The target was a bacterial thioredoxin-like fold domain-containing protein.

Target sequence: MSKVKVEFINTCSCCEEYGRIIRSVASGHGDKVEVKIYIAGKDFDYLKKYGPVTRGTMIINGEKRLDTLSREIIEKAVTDALARSGD

Starting nanobody, numbered sequentially along the chain: QVKLEESGGGLVQAGGSLRLSCAASERTFITSDVAWFRQAPGAEREFVAVIDSRGDRTYYADSVKGRFTISRDNAKVTVYLQMNNLKREDTAVYFCAVLRRIYDSSGYRLEVYWGQGTQVTVSS

Backbone model:
Amino acid sequence: MSKVKVEFINTCSCCEEYGRIIRSVASGHGDKVEVKIYIAGKDFDYLKKYGPVTRGTMIINGEKRLDTLSREIIEKAVTDALARSGD
Amino acid sequence: QVKLEESGGGLVQAGGSLRLSCAASERTFITSDVAWFRQAPGAEREFVAVIDSRGDRTYYADSVKGRFTISRDNAKVTVYLQMNNLKREDTAVYFCAVLRRIYDSSGYRLEVYWGQGTQVTVSS
């Protein structure tokens, strides 16, 4: 079945924790959630799709974009995306 | 703070070549990654190419790969975009963007500085 794809663009030391939270939340869903983390300034391939960003940014299925993050926001975004993929 | 000046644009026939330059007012440019973006009328700004601060790593949009080459000369504080085999679809305002990593005692963050743009027009 289709997987929820979560991408995170890490732009600062202050947002590195969100990368860890995203991986932790995703691991709780097994193989239903795929995670890719970009390090701005080290990885360049996200620029093609998303352009330059200055805040840590989570992207769901290449569409939903979130740059105000907390564990609760991340959990809800992943859970909501999983519910929609079951439709 | 960082002032960027793009140059080298103009009118060119399809199949022709142009070289764009992005020059900076400050030497902090030489420790930054630099990208080119372009914007056609009525369209969103799209990625063209990026080069890291040392000039070791480059990445290109699929639409320009094999035709455009990004390079830098840090002694001249300048990044170039060599554009060969130009097509009508390449017509746009071209912007350089400096992707600067700022380090302080609490860590790092990213800042982006944009130039004013230079027009490239490709005629048939």

No binder was made or assayed, and all structures and binding effects are computed predictions.

The first candidate combined p.Arg101Phe, p.Tyr103Phe and p.Ser105Pro in the binder's CDR3, where none of the original residues touched the target consistently. With these substitutions, predicted binding improved, and the candidate became the template. Phe101 packed against target loop residues Ala40 and Gly41, while Phe103 and Pro105 formed no stable contacts. A flat ring plausibly suited these small residues better than a flexible, charged arginine, although its contribution was not isolated.

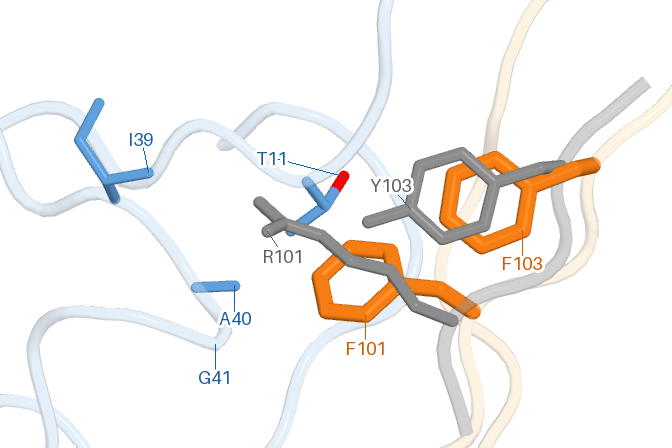
p.Arg101Phe and p.Tyr103Phe near target Thr11, Ile39, Ala40 and Gly41, with old side chains gray, new ones orange and target residues blue. These views use one predicted model apiece and draw its polar contacts as dashes; only those that persist from model to model count as bonds in the text.

The next candidate carried p.Leu99Phe, p.Tyr108Trp and p.Leu110Ile in CDR3. Leu99 had grazed target Leu47 and Pro52. Tyr108 had hydrogen-bonded to target Asn10, Ser13 and Glu16, and Leu110 had paired backbones with target Thr11 while packing against it. The combination was predicted to impair binding and was dropped. Phe99 packed on Leu47 and Pro52, Trp108 lost the Asn10 bond, and Ile110 shifted its packing to target Ala40. The added packing may not have offset the lost interactions.

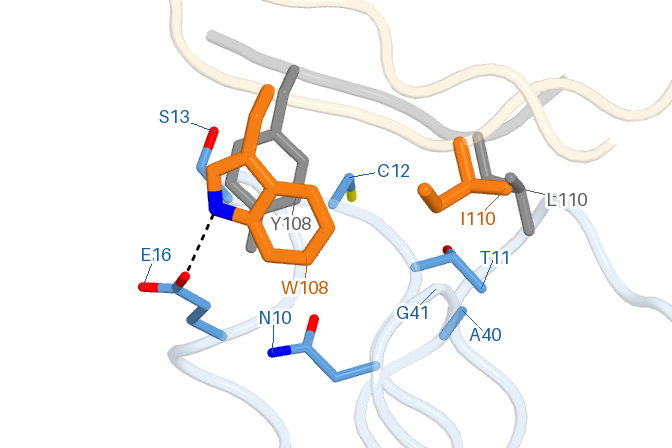
p.Tyr108Trp and p.Leu110Ile beside target residues Asn10 to Ser13, Glu16 and Ala40.

Another candidate paired p.Gly107Asn with p.Leu110Ile, replacing a CDR3 glycine that brushed target Ser13 and the leucine on target Thr11. Set against the template, it was a weaker predicted binder. Asn107 hydrogen-bonded to Ser13, but Ile110 again moved to target Ala40, and binder Phe101 lost its hold on Ala40 and Gly41. The branched isoleucine may have competed with the ring for that surface.

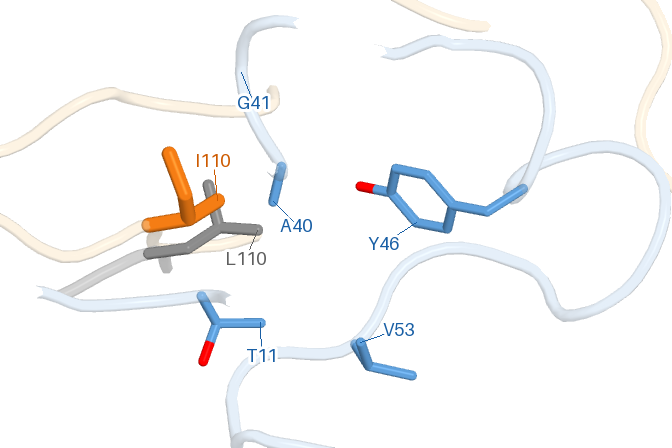
p.Leu110Ile with target Thr11, Ala40 and Gly41.

The substitutions p.Tyr108Trp and p.Val112Phe enlarged the tyrosine beside target Ser13 and a CDR3 valine resting on target Pro52 and Thr54. The variant's computed affinity fell below the template's. Phe112 reached no new partners, Trp108 again lacked the bond to target Asn10, and binder Leu110 moved from target Thr11 to Ala40, which binder Phe101 left. The extra bulk may have disturbed the loop's seating.

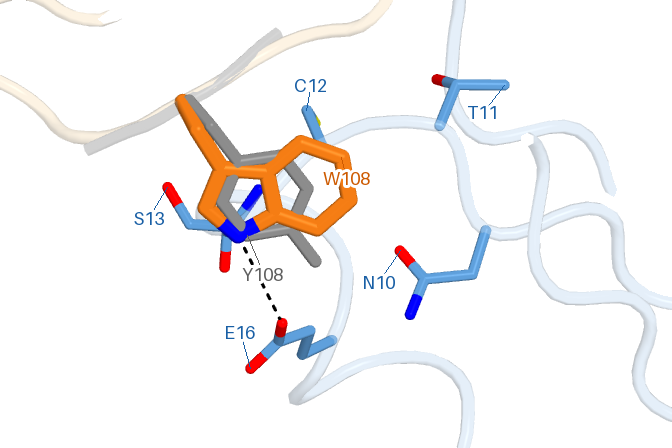
p.Tyr108Trp with target residues Asn10 to Ser13 and Glu16.

The combination of p.Asp52Leu, p.Leu110Thr and p.Glu111Gln replaced a CDR2 aspartate lying against target Phe44, the leucine on target Thr11, and a CDR3 glutamate that skimmed target Thr54. With these changes, affinity was expected to stay about level, and the template was kept. The pose shifted, with Leu52 covering target Phe44 and Leu47. Thr110 added a hydrogen bond to the Thr11 backbone, and Gln111 had no lasting contact. Gains and losses may have cancelled.

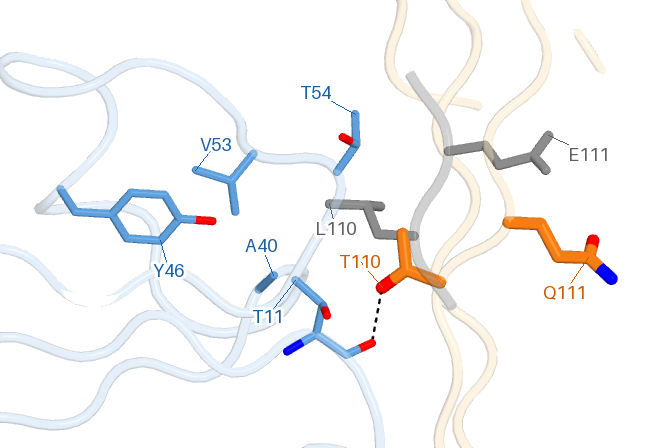
p.Leu110Thr and p.Glu111Gln near target Thr11, Ala40 and Thr54.

The next pair was p.Arg57Asp and p.Phe101Ile. In CDR2, Arg57 had hydrogen-bonded to the backbone of target Lys42 and packed on Phe44, while Phe101 had covered target Ala40 and Gly41. Relative to the template, the pair greatly weakened the modelled association. Asp57 lost the arginine's contacts, and Ile101 retained only Gly41. Both replacements probably lacked the necessary reach.

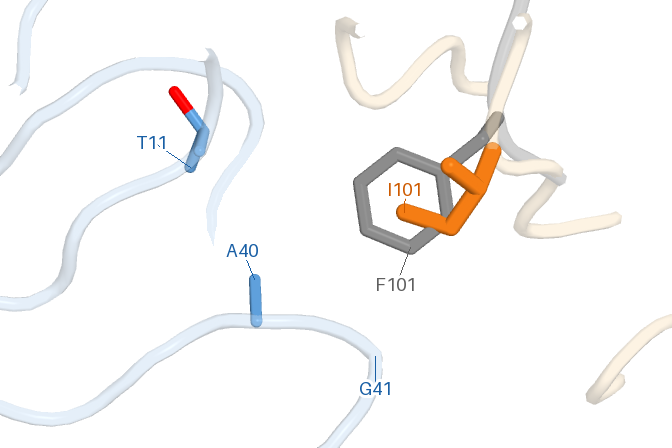
p.Phe101Ile with target Thr11, Ala40 and Gly41.

A CDR2 candidate combined p.Asp52Leu and p.Tyr59Phe. Both original residues had packed on target Phe44, and Tyr59 also on Asp45. Here predicted binding improved, and the candidate became the template. The pose shifted, placing Leu52 on Phe44 and Leu47, and Phe59 on the target's helical Leu47 and Lys48. Binder Phe47 and Val50 gained packing on target Pro52. Leucine likely suited the nonpolar patch better than aspartate, although its earlier appearance, with different partners, had brought no net gain.

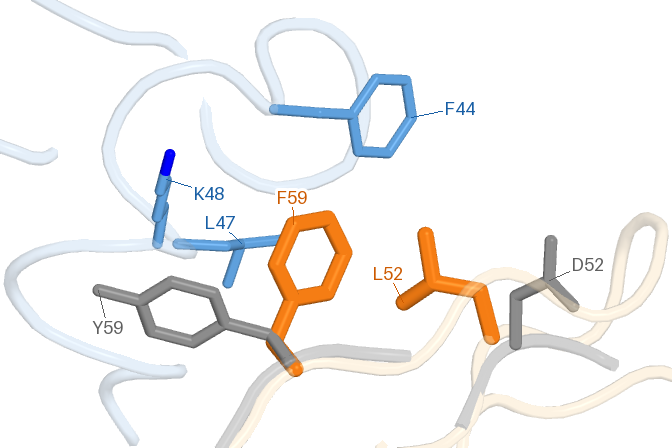
p.Tyr59Phe and p.Asp52Leu with target Phe44, Leu47 and Lys48, the old binder laid onto the new pose.

The reversion p.Phe59Tyr was combined with p.Phe101Asp, altering the rings on target Leu47 and Lys48 and on target Ala40 and Gly41, respectively. These substitutions were predicted to impair binding severely, and no reliable binding mode emerged. Aspartate was the likelier cause, since it put a charge on a nonpolar surface, whereas tyrosine had been accommodated at binder position 59 before.

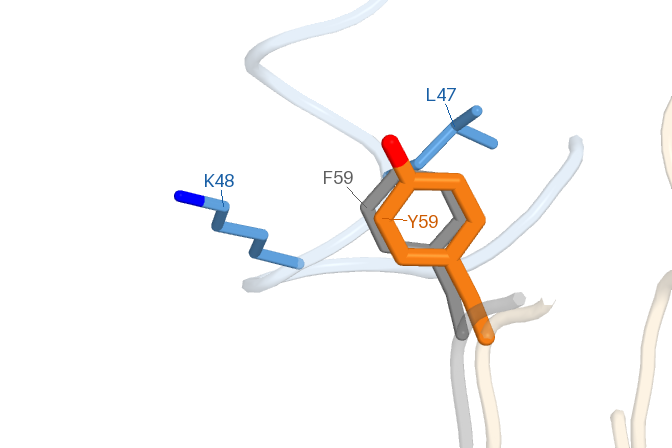
p.Phe59Tyr with target Leu47 and Lys48.

Adjacent CDR3 residues were replaced by p.Tyr108His, p.Arg109Trp and p.Leu110Lys. Tyr108 had lain along target Thr11 to Ser13, Glu16 and Ile39, Arg109 had grazed Thr11 and Cys12, and Leu110 had packed on Thr11 and Thr54. The variant was a far weaker predicted binder than the template. It could not be placed confidently, leaving the cause unresolved, but a smaller ring and a charge in place of leucine may have undermined the packing.

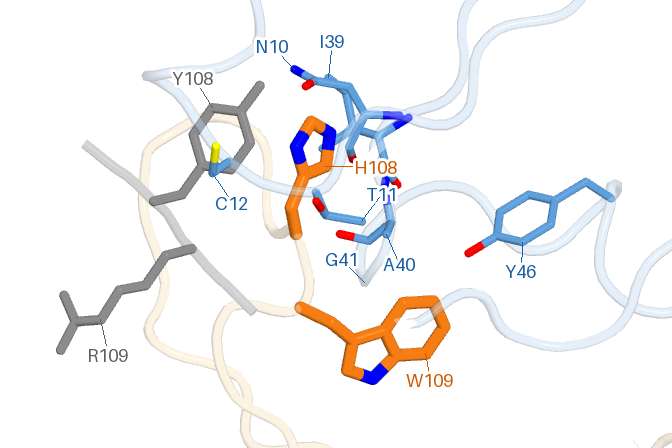
p.Tyr108His and p.Arg109Trp near target Asn10 to Cys12 and Ile39 to Gly41, with the variant laid onto the earlier design's pose.

The substitutions p.Phe101Thr, p.Gly107Ala and p.Leu110Asn affected the ring on target Ala40 and Gly41, the glycine near target Ser13, and the leucine on target Thr11 and Thr54. Computed affinity sank far below the template's, and the modelled arrangement was uncertain. Exchanging hydrophobic side chains for small polar ones plausibly removed too much packing surface.

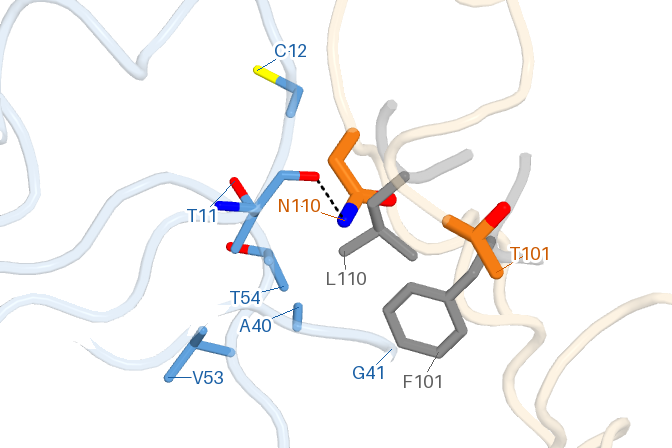
p.Leu110Asn and p.Phe101Thr with target Thr11, Ala40, Gly41 and Thr54.

Another candidate joined p.Phe59Tyr, at the contact with target Leu47 and Lys48, to p.Gly107Ala, at the edge of target Ser13. With this pair, affinity was expected to remain about the same, and the template stood. Both residues kept their predecessors' contacts, while binder Tyr108 exchanged its bonds to target Asn10 and Glu16 for bonds to the backbone of Asn10 and Ala40. This tolerance suggested that the earlier large losses involving these substitutions arose from the accompanying changes at binder position 101 or 110.

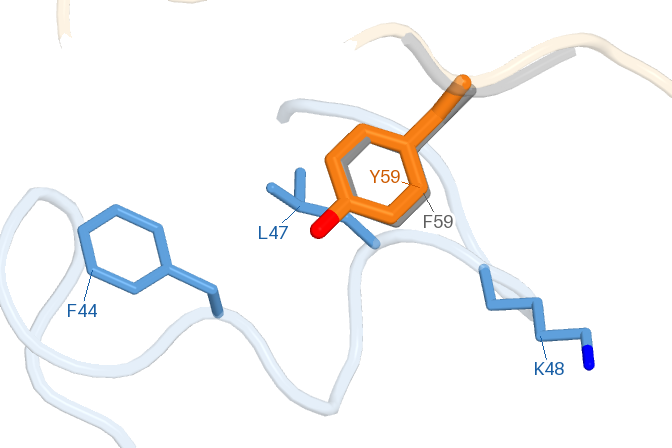
p.Phe59Tyr with target Phe44, Leu47 and Lys48.

The pair p.Phe59Ser and p.Tyr108Arg removed the aromatic rings on target Leu47 and Lys48 and along target Thr11 to Ser13. Relative to the template, it weakened the predicted association. Ser59 hydrogen-bonded to the Leu47 backbone, and Arg108 formed a salt bridge with target Glu16, but packing on Leu47, Lys48, Thr11 and Ser13 was lost. The polar gains apparently did not compensate.

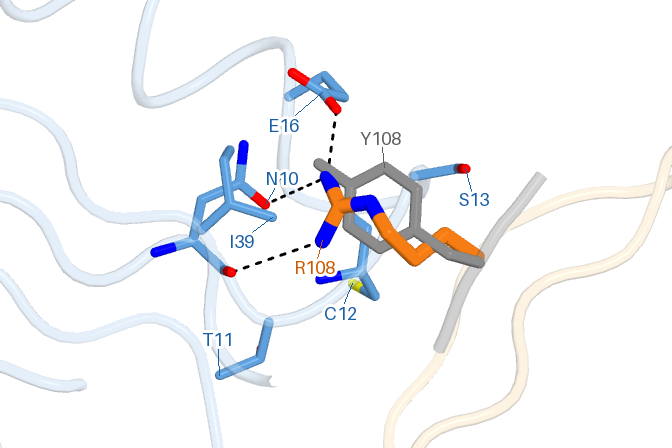
p.Tyr108Arg with target residues Asn10 to Ser13, Glu16 and Ile39.

The next candidate carried p.Phe103Tyr, p.Arg109Phe and p.Val112Ile. In this template, Phe103 packed on target Gly41 and Lys42, Arg109 brushed Thr11 and Cys12, and Val112 rested on Thr54. For this combination, predicted binding became much worse. Tyr103 kept only Lys42, and binder Tyr108 lost its packing on Thr11, while Phe109 and Ile112 matched the previous contacts. These modest differences did not explain the size of the loss.

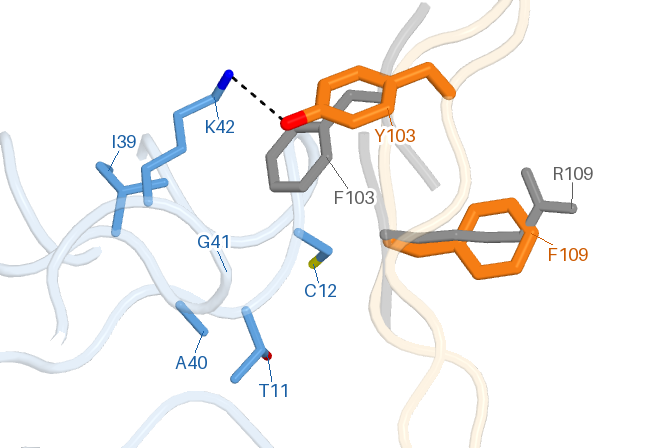
p.Phe103Tyr and p.Arg109Phe near target Thr11, Cys12 and Ile39 to Lys42.

The substitutions p.Phe101Tyr, p.Phe103Ile and p.Tyr108Glu altered the rings covering target Ala40 to Lys42 and the tyrosine spanning Thr11 to Ser13 and Ile39. Together they were predicted to impair binding greatly. Tyr101 kept its packing, but Ile103 lost contact. Glu108 retained the bonds to Ser13 and gained a salt bridge with Lys42, yet lost all the tyrosine's packing. Lost aromatic surface was again a likely cause.

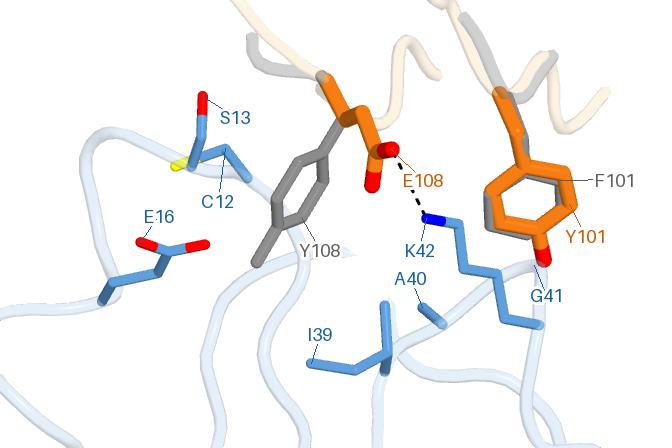
p.Tyr108Glu and p.Phe101Tyr with target Cys12, Ser13, Glu16 and Ile39 to Lys42.

The pair p.Asp56Gly and p.Gly107Asp replaced a CDR2 aspartate with no persistent target contact and the glycine bordering target Ser13. The variant was a stronger predicted binder and became the template. Neither new residue added a contact. Binder Tyr108 switched to bonding with the backbone of target Asn10 and Ala40, but it had also done so in the neutral candidate containing Ala107. The contacts therefore did not explain the gain, which may have reflected loop conformation.

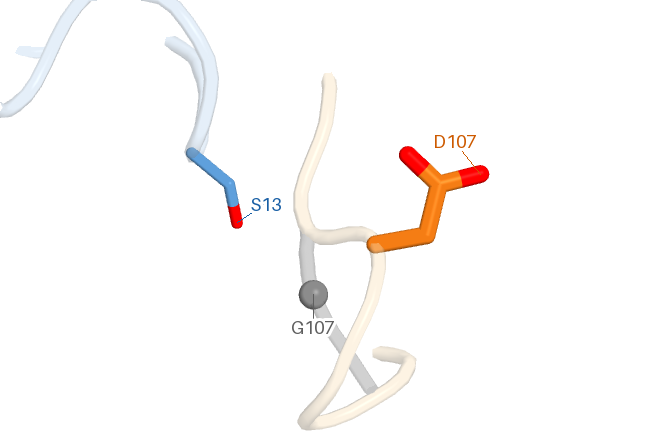
p.Gly107Asp beside target Ser13.

The substitutions p.Leu52Tyr, p.Arg109Glu and p.Val112Thr replaced the leucine on target Phe44 and Leu47, the arginine skimming Thr11 and Cys12, and the valine on Thr54. The variant's computed affinity fell far below the template's, and no dependable pose was obtained. Crowding by tyrosine, the charge reversal or the added polarity could each have contributed.

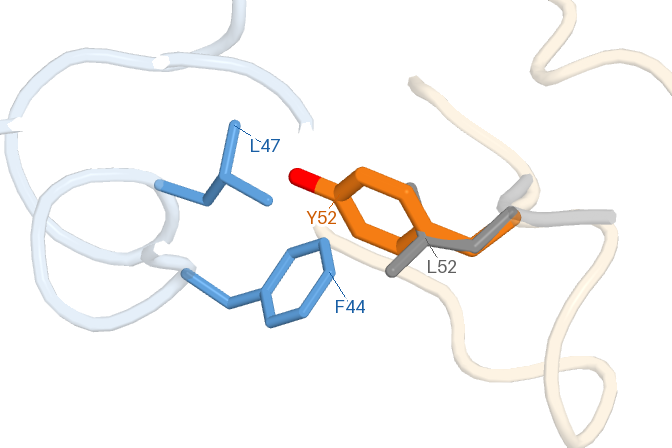
p.Leu52Tyr with target Phe44 and Leu47, the variant laid onto the earlier design's pose.

The best design carried p.Asp52Leu, p.Asp56Gly, p.Tyr59Phe, p.Arg101Phe, p.Tyr103Phe, p.Ser105Pro and p.Gly107Asp. It was predicted to bind far better than the starting nanobody, with a confidently modelled interface.

Best design: QVKLEESGGGLVQAGGSLRLSCAASERTFITSDVAWFRQAPGAEREFVAVILSRGGRTFYADSVKGRFTISRDNAKVTVYLQMNNLKREDTAVYFCAVLRFIFDPSDYRLEVYWGQGTQVTVSS

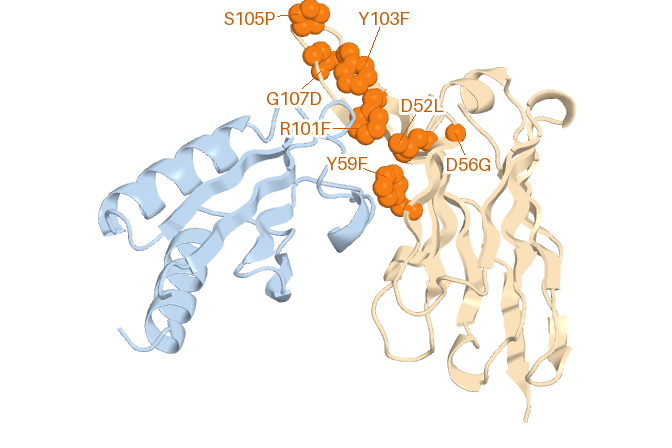
The whole final complex, with the target pale blue, the binder pale orange and side chains that differ from the start as orange spheres.

Overall, the predictions favored hydrophobic coverage of the target, together with backbone hydrogen bonds from CDR3. In CDR2, they favored leucine at binder position 52 against target Phe44 and Leu47, and phenylalanine or tyrosine at 59 against Leu47 and Lys48. In CDR3, they favored phenylalanines at 101 and 103 over target Ala40 to Lys42, tyrosine at 108 bonded to Ser13, and leucine at 110 paired with Thr11. Binder Phe47, Val50 and Leu99 covered target Pro52, while Val112 and Trp114 covered Thr54. Position 107 accepted alanine or aspartate.

The predictions disfavored candidates that traded aromatic packing for salt bridges or small polar residues, placed isoleucine at 110, or replaced Phe101, Phe103, Tyr108, Arg109 or Val112. Because substitutions were always made in groups, these preferences applied more firmly to the combinations than to any single residue.